# Reading a minibinder interface on a GCN5-related N-acetyltransferase

The landmark of this site is a glutamine on one of the target's helices, where both helices of the starting binder lean in. The target is a bacterial GCN5-related N-acetyltransferase, and the binder is a 64-residue minibinder ending in a short tail.

Target sequence: MKIRKADHSDVEALVSIIRASFKTVADRFNLTLENCPRHPSNCTQDWVAAALDQGVHYYILEMDEGPVGCVALEQAGPDVCYMERLAVLPDLRNQGLGRALADFALKQAKTLGCNRVEIGIIAEQLDLKDWYAKIGFTDNGEKEFPHLPFRVAFMVYALS

Starting binder: MLANIKKKEKEFEKDLKEAKKEVRKWFKENGLSMKSPEAQKALKEAIQEVRRKYREYLIFGSFQ

Predicted structure:
């Protein structure tokens, strides 16, 4: 098991992992191209390539069979990093891979100089919220957005 | 709502293109290479600033 920084040669693998991982969320919450076109289950190569070009860090988890997970980390200002696109192939559930990716991203965020890491999740996804809480993320408010069919729960991890 | 997202997407792409153009213009006017570490840092910072301006739009496309 190895986590490394991704580059443009990884775009196809990243898109495949993100789409497969987030399809289970989309199915659960009835998210479609029509009602939530920017949900990660609709991820395209252009989205990932553009993010890489704009300075978003992608990290890819490799196993003997190949790439199986990823996470994105963006420094949004001098103090804050966003963690996004935390994804593991559905068939590899409950093996600690998601936790390994999250821990790796938190370490990288500290190296980048961020004081905190912020995430956004579907507020009704209480199991995921509990999972992030066990890592050490805490509640940071909820908000509705006009173009999303769900409430968003924000959570934060303090690095300093 | 969908129309607002497409509008925000176009504004983001326009602002991003303009920010990169302004960095390149400044370095050209000062006779400095865009390949220099200083130019690459300036480009990175300009991109980050635009992404901060559009934070809510970019976050909207990132949720699990």
């Amino acid at each position: 098991m190895k986590i490394r920084k991704a580059d443009h040669s990884d775009v196809e693998a990243l898109v495949s992992i993100i789409r497969a991982s987030f399809k289970t969320v989309a199915d659960r919450f009835n998210l479609t191209l029509e009602n939530c076109p920017r949900h990660p289950s609709n991820c395209t190569q252009d989205w990932v390539a553009a993010a890489l070009d704009q300075g978003v860090h992608y990290y890819i988890l490799e196993m003997d069979e190949g790439p199986v997970g990823c996470v994105a980390l963006e420094q949004a200002g001098p103090d804050v990093c966003y963690m996004e696109r935390l994804a593991v192939l559905p068939d590899l559930r409950n093996q600690g891979l998601g936790r390994a990716l999250a821990d790796f991203a938190l370490k990288q965020a500290k190296t980048l100089g961020c004081n905190r890491v912020e995430i956004g999740i579907i507020a009704e996804q209480l199991d995921l919220k509990d999972w992030y809480a066990k890592i050490g993320f805490t509640d940071n408010g909820e908000k509705e957005f006009p173009h999303l069919p769900f409430r968003v729960a924000f959570m934060v991890y303090a690095l300093s | 709502m969908l129309a607002n997202i497409k509008k925000k997407e176009k504004e983001f792409e326009k602002d991003l293109k303009e920010a990169k153009k302004e960095v390149r213009k400044w370095f050209k006017e000062n006779g400095l290479s865009m390949k220099s570490p200083e130019a690459q840092k300036a480009l990175k910072e300009a991109i980050q600033e635009v992404r901060r301006k559009y934070r809510e739009y970019l976050i909207f496309g990132s949720f699990q």

That glutamine is target Q54, met by binder F12, L16, I47 and R51. The binder's second helix continues past target E74, A76 and Y82, and its tail reaches target E84, R85 and an aromatic patch around F145 and F154.

Every structure here, and every verdict on whether binding rises, falls or holds, is computed rather than measured. Each mutant is compared with the template, meaning the best design so far.

## Q64A

The model puts binding after Q64A about level with the template. The binder's terminal glutamine rests against target F22 and L128, while alanine only grazes the area around F22. That packing appears dispensable, but removing it gains nothing, so the template stays.

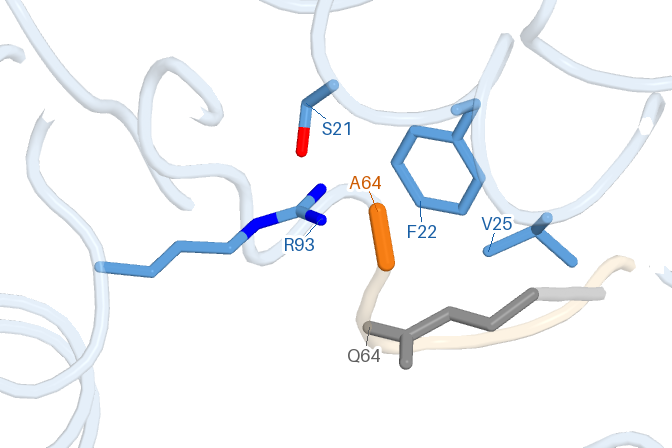
Q64A near target S21, F22, V25 and R93, with the old binder overlaid on the new pose, the old side chain gray, the new one orange and target residues blue. The close-ups each come from a single predicted structure, whose polar contacts are dashed; the description keeps to bonds found in a majority of the models.

## I47L

For I47L, the predicted binding call is essentially unchanged. Either isomer lies against target Q54 from the second helix, which suggests some tolerance for where the side chain branches. The template keeps I47.

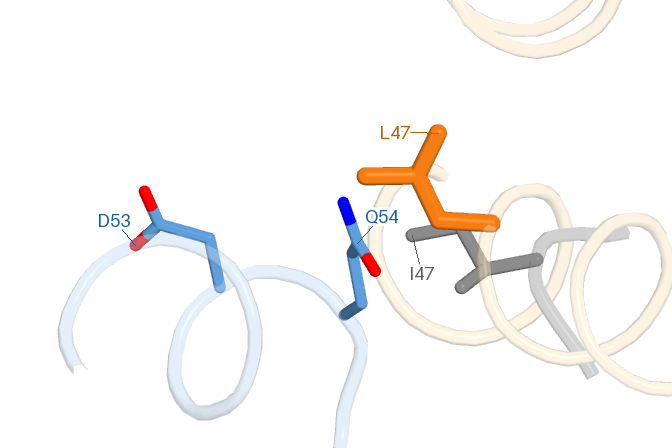
I47L beside target D53 and Q54.

## F12K

Change the binder by F12K, and the expected result is weaker binding. F12 in the first helix lays its ring against target Q54, and with lysine the binder has no reliable placement. A flexible, charged chain is probably a poor substitute for that flat surface. F12 stays.

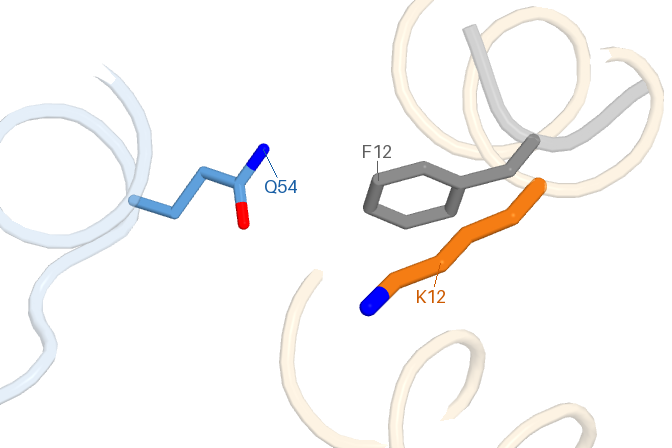
F12K beside target Q54.

## R55L/F63Y

Modelled binding moves downward with R55L/F63Y. In the template, R55 hydrogen-bonds to target Y82 and pairs with target E118, while F63 sits against target G120, V152 and F154. Leucine cannot make those polar links, and tyrosine brings a hydroxyl to a greasy patch. Either could hurt, and the mutant's pose is too uncertain to say more.

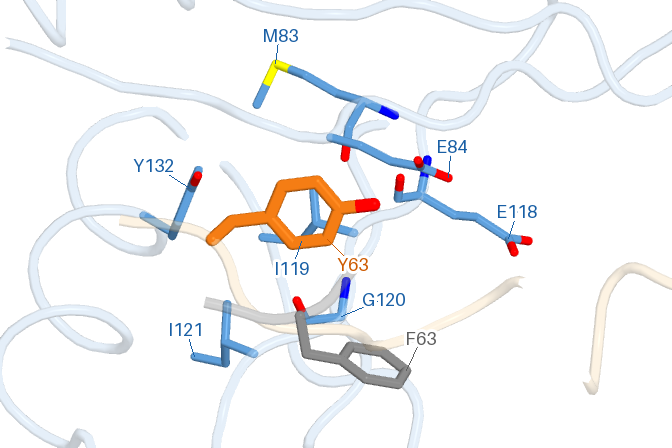
F63Y among target E84, G120, I121 and Y132, with the mutant overlaid on the earlier pose.

## Q48S/F63S

Q48S/F63S gets a computed call of about the same binding. Binder Q48 only brushes target Q75, whereas S48 hydrogen-bonds to its backbone. S63 leaves the patch around target F154 for target F22, with hydrogen bonds to target S21 and the L86 backbone. New polar contacts may offset lost packing. Neither change is kept.

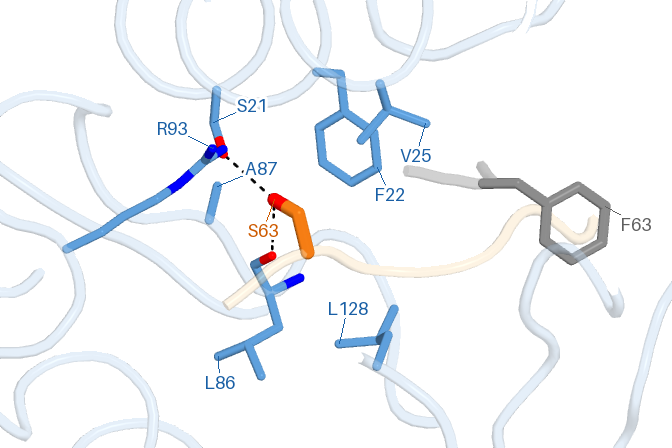
F63S near target S21, F22 and L86, with the old binder overlaid on the new pose.

## I59G

Make the change I59G, and predicted binding improves greatly. I59, at the start of the tail, leans on target Y82, while glycine merely skims target E84 and R85. Elsewhere, binder I5 gains contact with target R38, and binder K44 and Q48 engage target Q75, though the salt bridge to target E118 goes.

Glycine allows backbone angles that isoleucine resists, so it may let the tail turn and the helices settle better. This mutant becomes the template.

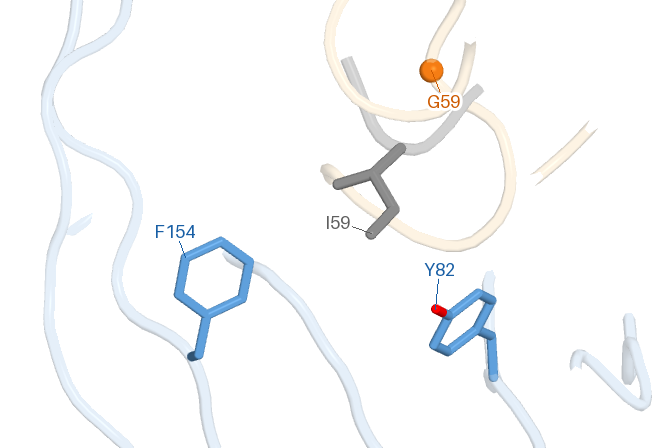
I59G with target Y82 and F154.

## F12L/L58F

According to the model, binding drops steeply after F12L/L58F. The smaller L12 loses steady contact with target Q54. Binder L58 holds target R38 through packing and a backbone hydrogen bond, but F58 bonds through its backbone to target H147 instead, and the binder shifts. Both helices lose a foothold, so the blame cannot be assigned to one.

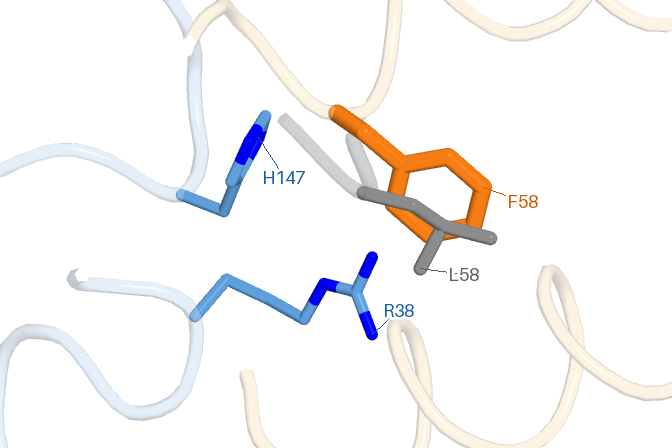
L58F with target R38 and H147.

## L16S/G61W

The prediction for L16S/G61W is much weaker binding. Serine gives up the contact between binder L16 and target Q54. In the tail, G61's backbone hydrogen bond to target E84 gives way to one with R85, and the tryptophan lodges among target H39, P40, L148 and F150. Filling that pocket apparently cannot pay for the losses, which include helix contacts with target Q75.

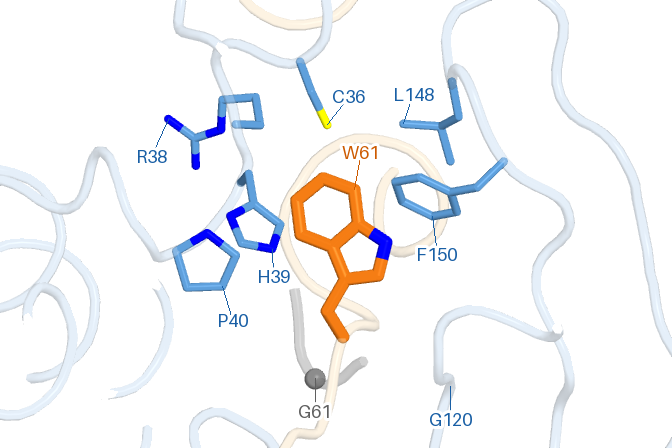
G61W among target H39, P40, L148 and F150, with the old binder overlaid on the new pose.

## F60L/S62F

With F60L/S62F, the expected outcome is no real change. Binder position 60 makes only glancing contact either way. S62 is also loosely engaged, while F62 lies against target F145, L148, V152 and F154 and bonds through its backbone to target E84. The contacts don't explain why this brings no gain, and the template stands.

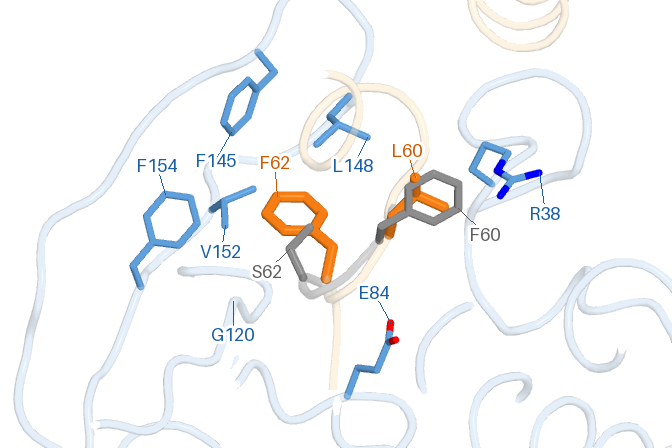
S62F and F60L with target R38, E84, F145, L148 and F154.

## R52N/Q64F

Computed binding moves upward after R52N/Q64F. The shorter N52 preserves arginine's hydrogen bond to the target A76 backbone. F64 retains a backbone bond to target G120, but trades glutamine's contacts with target E84 and Y132 for the pocket of H39, P40, L148 and F150. The pose shifts, and binder Q48 picks up target E74.

An aromatic ring plausibly suits that largely nonpolar pocket, although neither change is tested alone. Both enter the template.

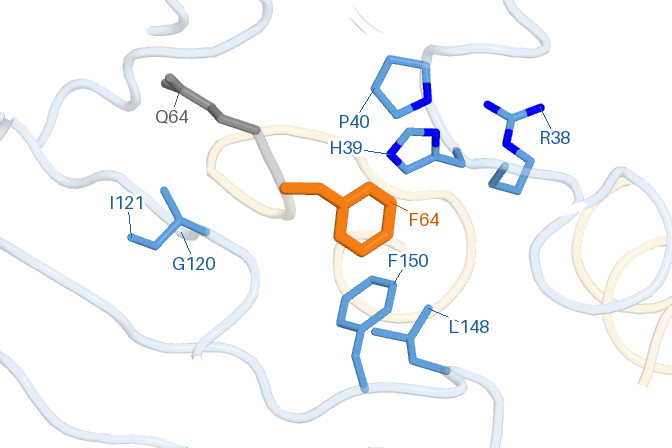
Q64F among target H39, P40, G120, L148 and F150.

## E9S/F60Q

For E9S/F60Q, the modelled call is sharply weakened binding. Serine removes the salt bridge from binder E9 to target R38, and position 60 stays loosely engaged as glutamine. The binder moves, and its L58 also comes off R38. The lost charge pair is a tempting explanation, but F60 could matter for the shape of the tail.

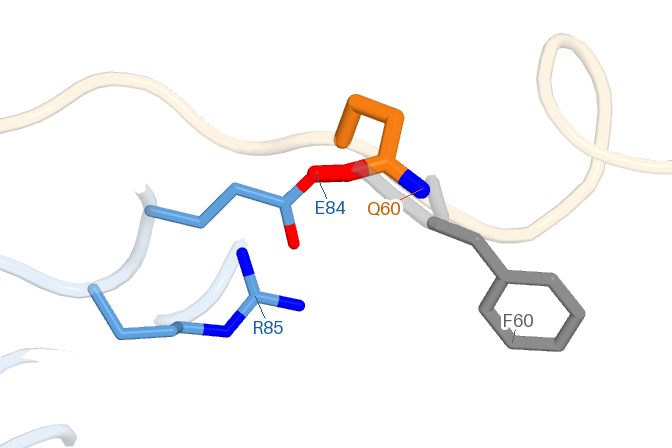
F60Q near target E84 and R85, with the old binder overlaid on the new pose.

## R51M

Introduce R51M, and the predicted outcome is a large decline. From the second helix, R51 hydrogen-bonds to target Q54 and forms a salt bridge with target E74. Methionine offers length without the charge or hydrogen-bond donors, and no dependable pose emerges. This single change points to arginine's polar head as an anchor.

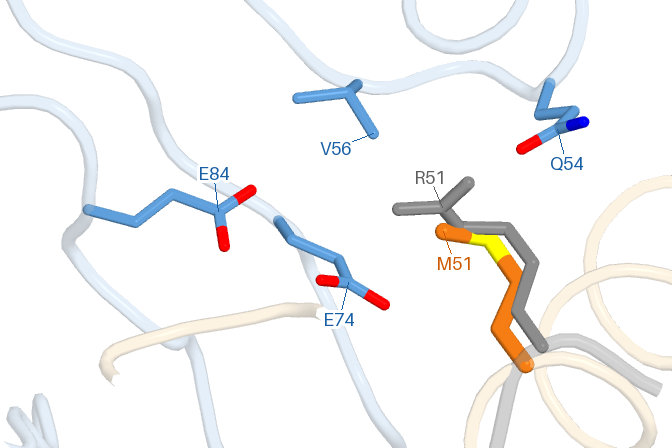
R51M with target Q54, V56, E74 and E84.

## L58Y/F63Y

The model has binding going down with L58Y/F63Y. Y58 keeps little of leucine's hold on target R38. Binder F63 now nestles against target F145, L148 and F154, of which Y63 retains only F154. Both spots seem to prefer their nonpolar residues, though this pair cannot separate the effects.

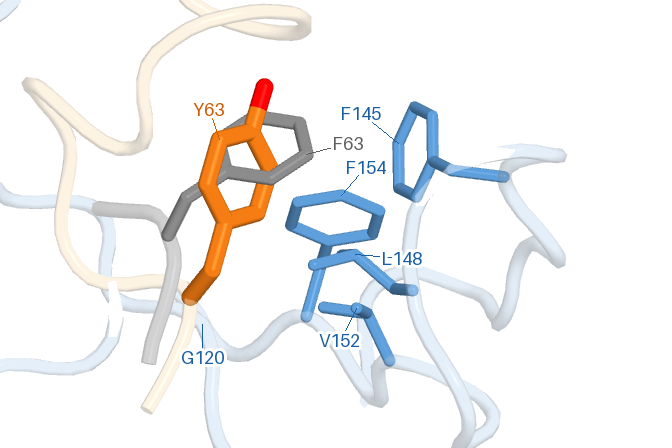
F63Y with target F145, L148, V152 and F154.

## F60R/G61M

F60R/G61M is predicted to bind far more weakly than the template. R60 reaches target F145 and F154, where F60 made only light contact elsewhere. M61 meets target R38 and R85 but gives up glycine's backbone bonds to target E74 and E84. The pose shifts, pulling binder I5 off target P37 and R38. As with the earlier tryptophan, a side chain at 61 may reroute the tail at the helices' expense.

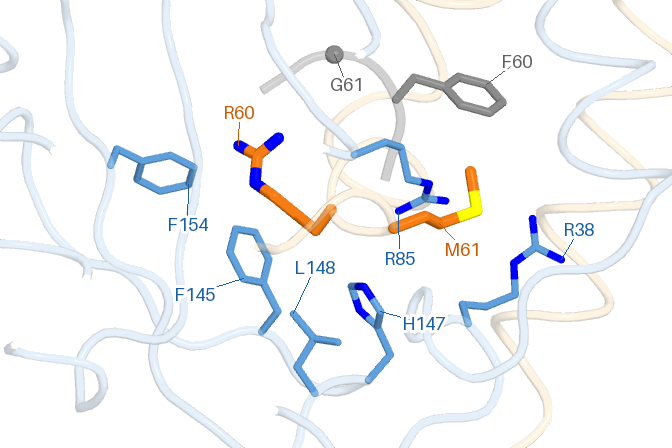
G61M and F60R with target R38, R85, F145 and F154, with the old binder overlaid on the new pose.

## F27A/K44Q

Apply F27A/K44Q, and expected binding improves. K44 has no lasting target contact in this template, whereas Q44 hydrogen-bonds to the backbone of target Q54. Binder R55 also gains a hydrogen bond to target Y82. Position 27 makes no steady contact as either residue, so Q44 is the more visible explanation, but an indirect effect of A27 remains possible. Both are carried forward.

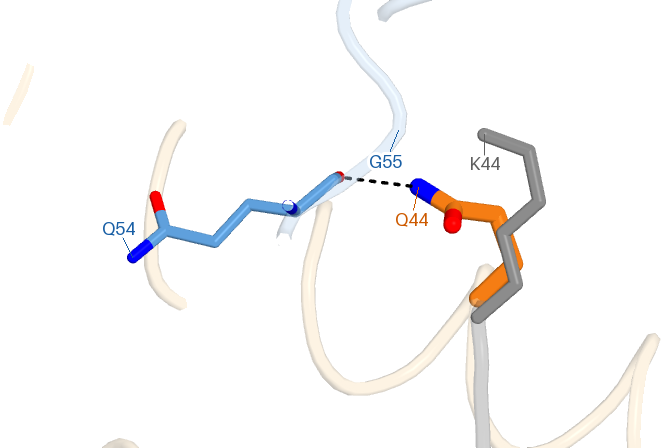
K44Q beside target Q54 and G55.

## Q44I/R51S

Modelled binding falls a long way after Q44I/R51S, and the binder cannot be placed with confidence. Isoleucine lacks the amide that reaches the target Q54 backbone, and serine is too short to bridge target Q54 and E74. Given R51M, losing the arginine could be enough, leaving the cost of I44 unknown.

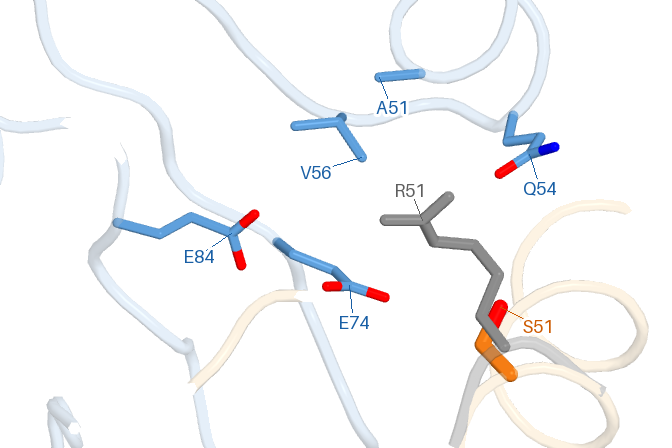
R51S with target Q54, V56, E74 and E84.

## L58Y

The computed call on L58Y alone is weakened binding. Tyrosine still lies against target R38, but the backbone hydrogen bond made by leucine is gone. So are the tail's backbone bonds from G59 to target R85 and from G61 to target E74. A bulky ring at the helix end probably disturbs the nearby backbone, consistent with both earlier aromatic mutants here.

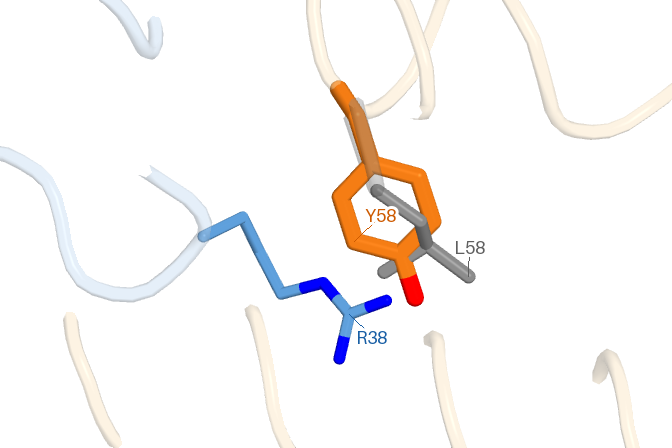
L58Y beside target R38.

## N52H/F64W

Swap in N52H/F64W, and the prediction is a decline. H52 hydrogen-bonds to target Y82 in place of the A76 backbone, and binder Q48 loses its hold on target E74 and A76. W64 occupies much the same pocket as phenylalanine, without the packing against target C36 and R38. Either the rearranged helix contacts or the larger ring could be responsible.

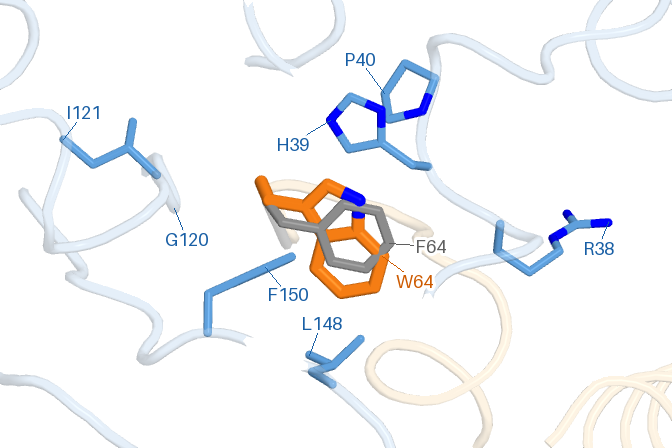
F64W among target H39, P40, G120, L148 and F150.

## M1N/R51H

By the model's estimate, binding moves far downward with M1N/R51H, leaving no trustworthy pose. Binder M1 only grazes target E34, so suspicion falls on R51H. Histidine is shorter than arginine and mostly neutral, and probably cannot tie target Q54 to E74 any better than methionine or serine.

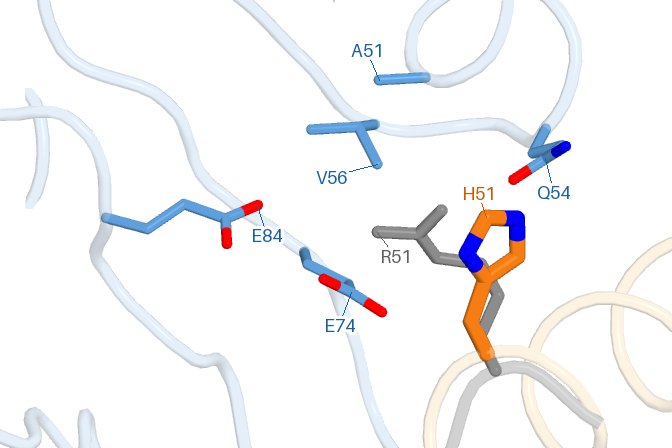
R51H near target Q54, V56 and E74, with the mutant overlaid on the earlier pose.

## The top-ranked design

The best design of the series carries F27A/K44Q/R52N/I59G/Q64F. It is predicted to bind far better than the start, and its modelled interface is confident.

Final binder: MLANIKKKEKEFEKDLKEAKKEVRKWAKENGLSMKSPEAQKALQEAIQEVRNKYREYLGFGSFF

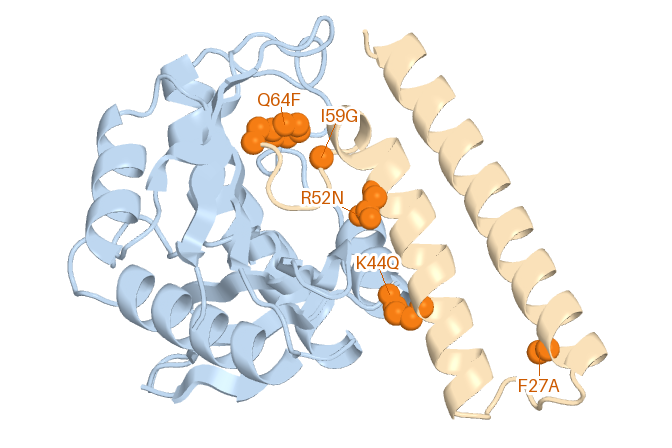
The whole final complex, with the target pale blue, the binder pale orange and side chains that differ from the start as orange spheres.

## What this target wants from a binder

Along the binder's second helix, the predictions favor a polar network centered on R51, which bridges target Q54 and E74. Every mutant lacking that arginine is predicted to be far worse. Around it, the amides of binder Q44, Q48 and N52 reach target Q54, E74 and A76 respectively, and R55 meets target Y82. Binder position 47 accepts isoleucine or leucine.

On the first helix, they favor F12 against target Q54 and an acidic E9 facing target R38, though the evidence for E9 comes from a paired change. Binder I5 and L58 supply aliphatic packing on that same arginine.

In the tail, the favored pattern is glycine at 59 and 61, with the backbone bonding to target E74, E84 and R85, followed by phenylalanine at 63 and 64. F63 covers target F145, L148 and F154, and F64 fills the pocket lined by target H39, P40, L148 and F150.

The predictions argue most directly against replacing R51, putting lysine at 12 or tyrosine at 58, and leaving isoleucine at 59. Paired changes also caution against bulk at 61, tyrosine at 63 and tryptophan at 64. Extra packing alone does not ensure better predicted binding, so judge each new contact by what the rest of the binder gives up to make it.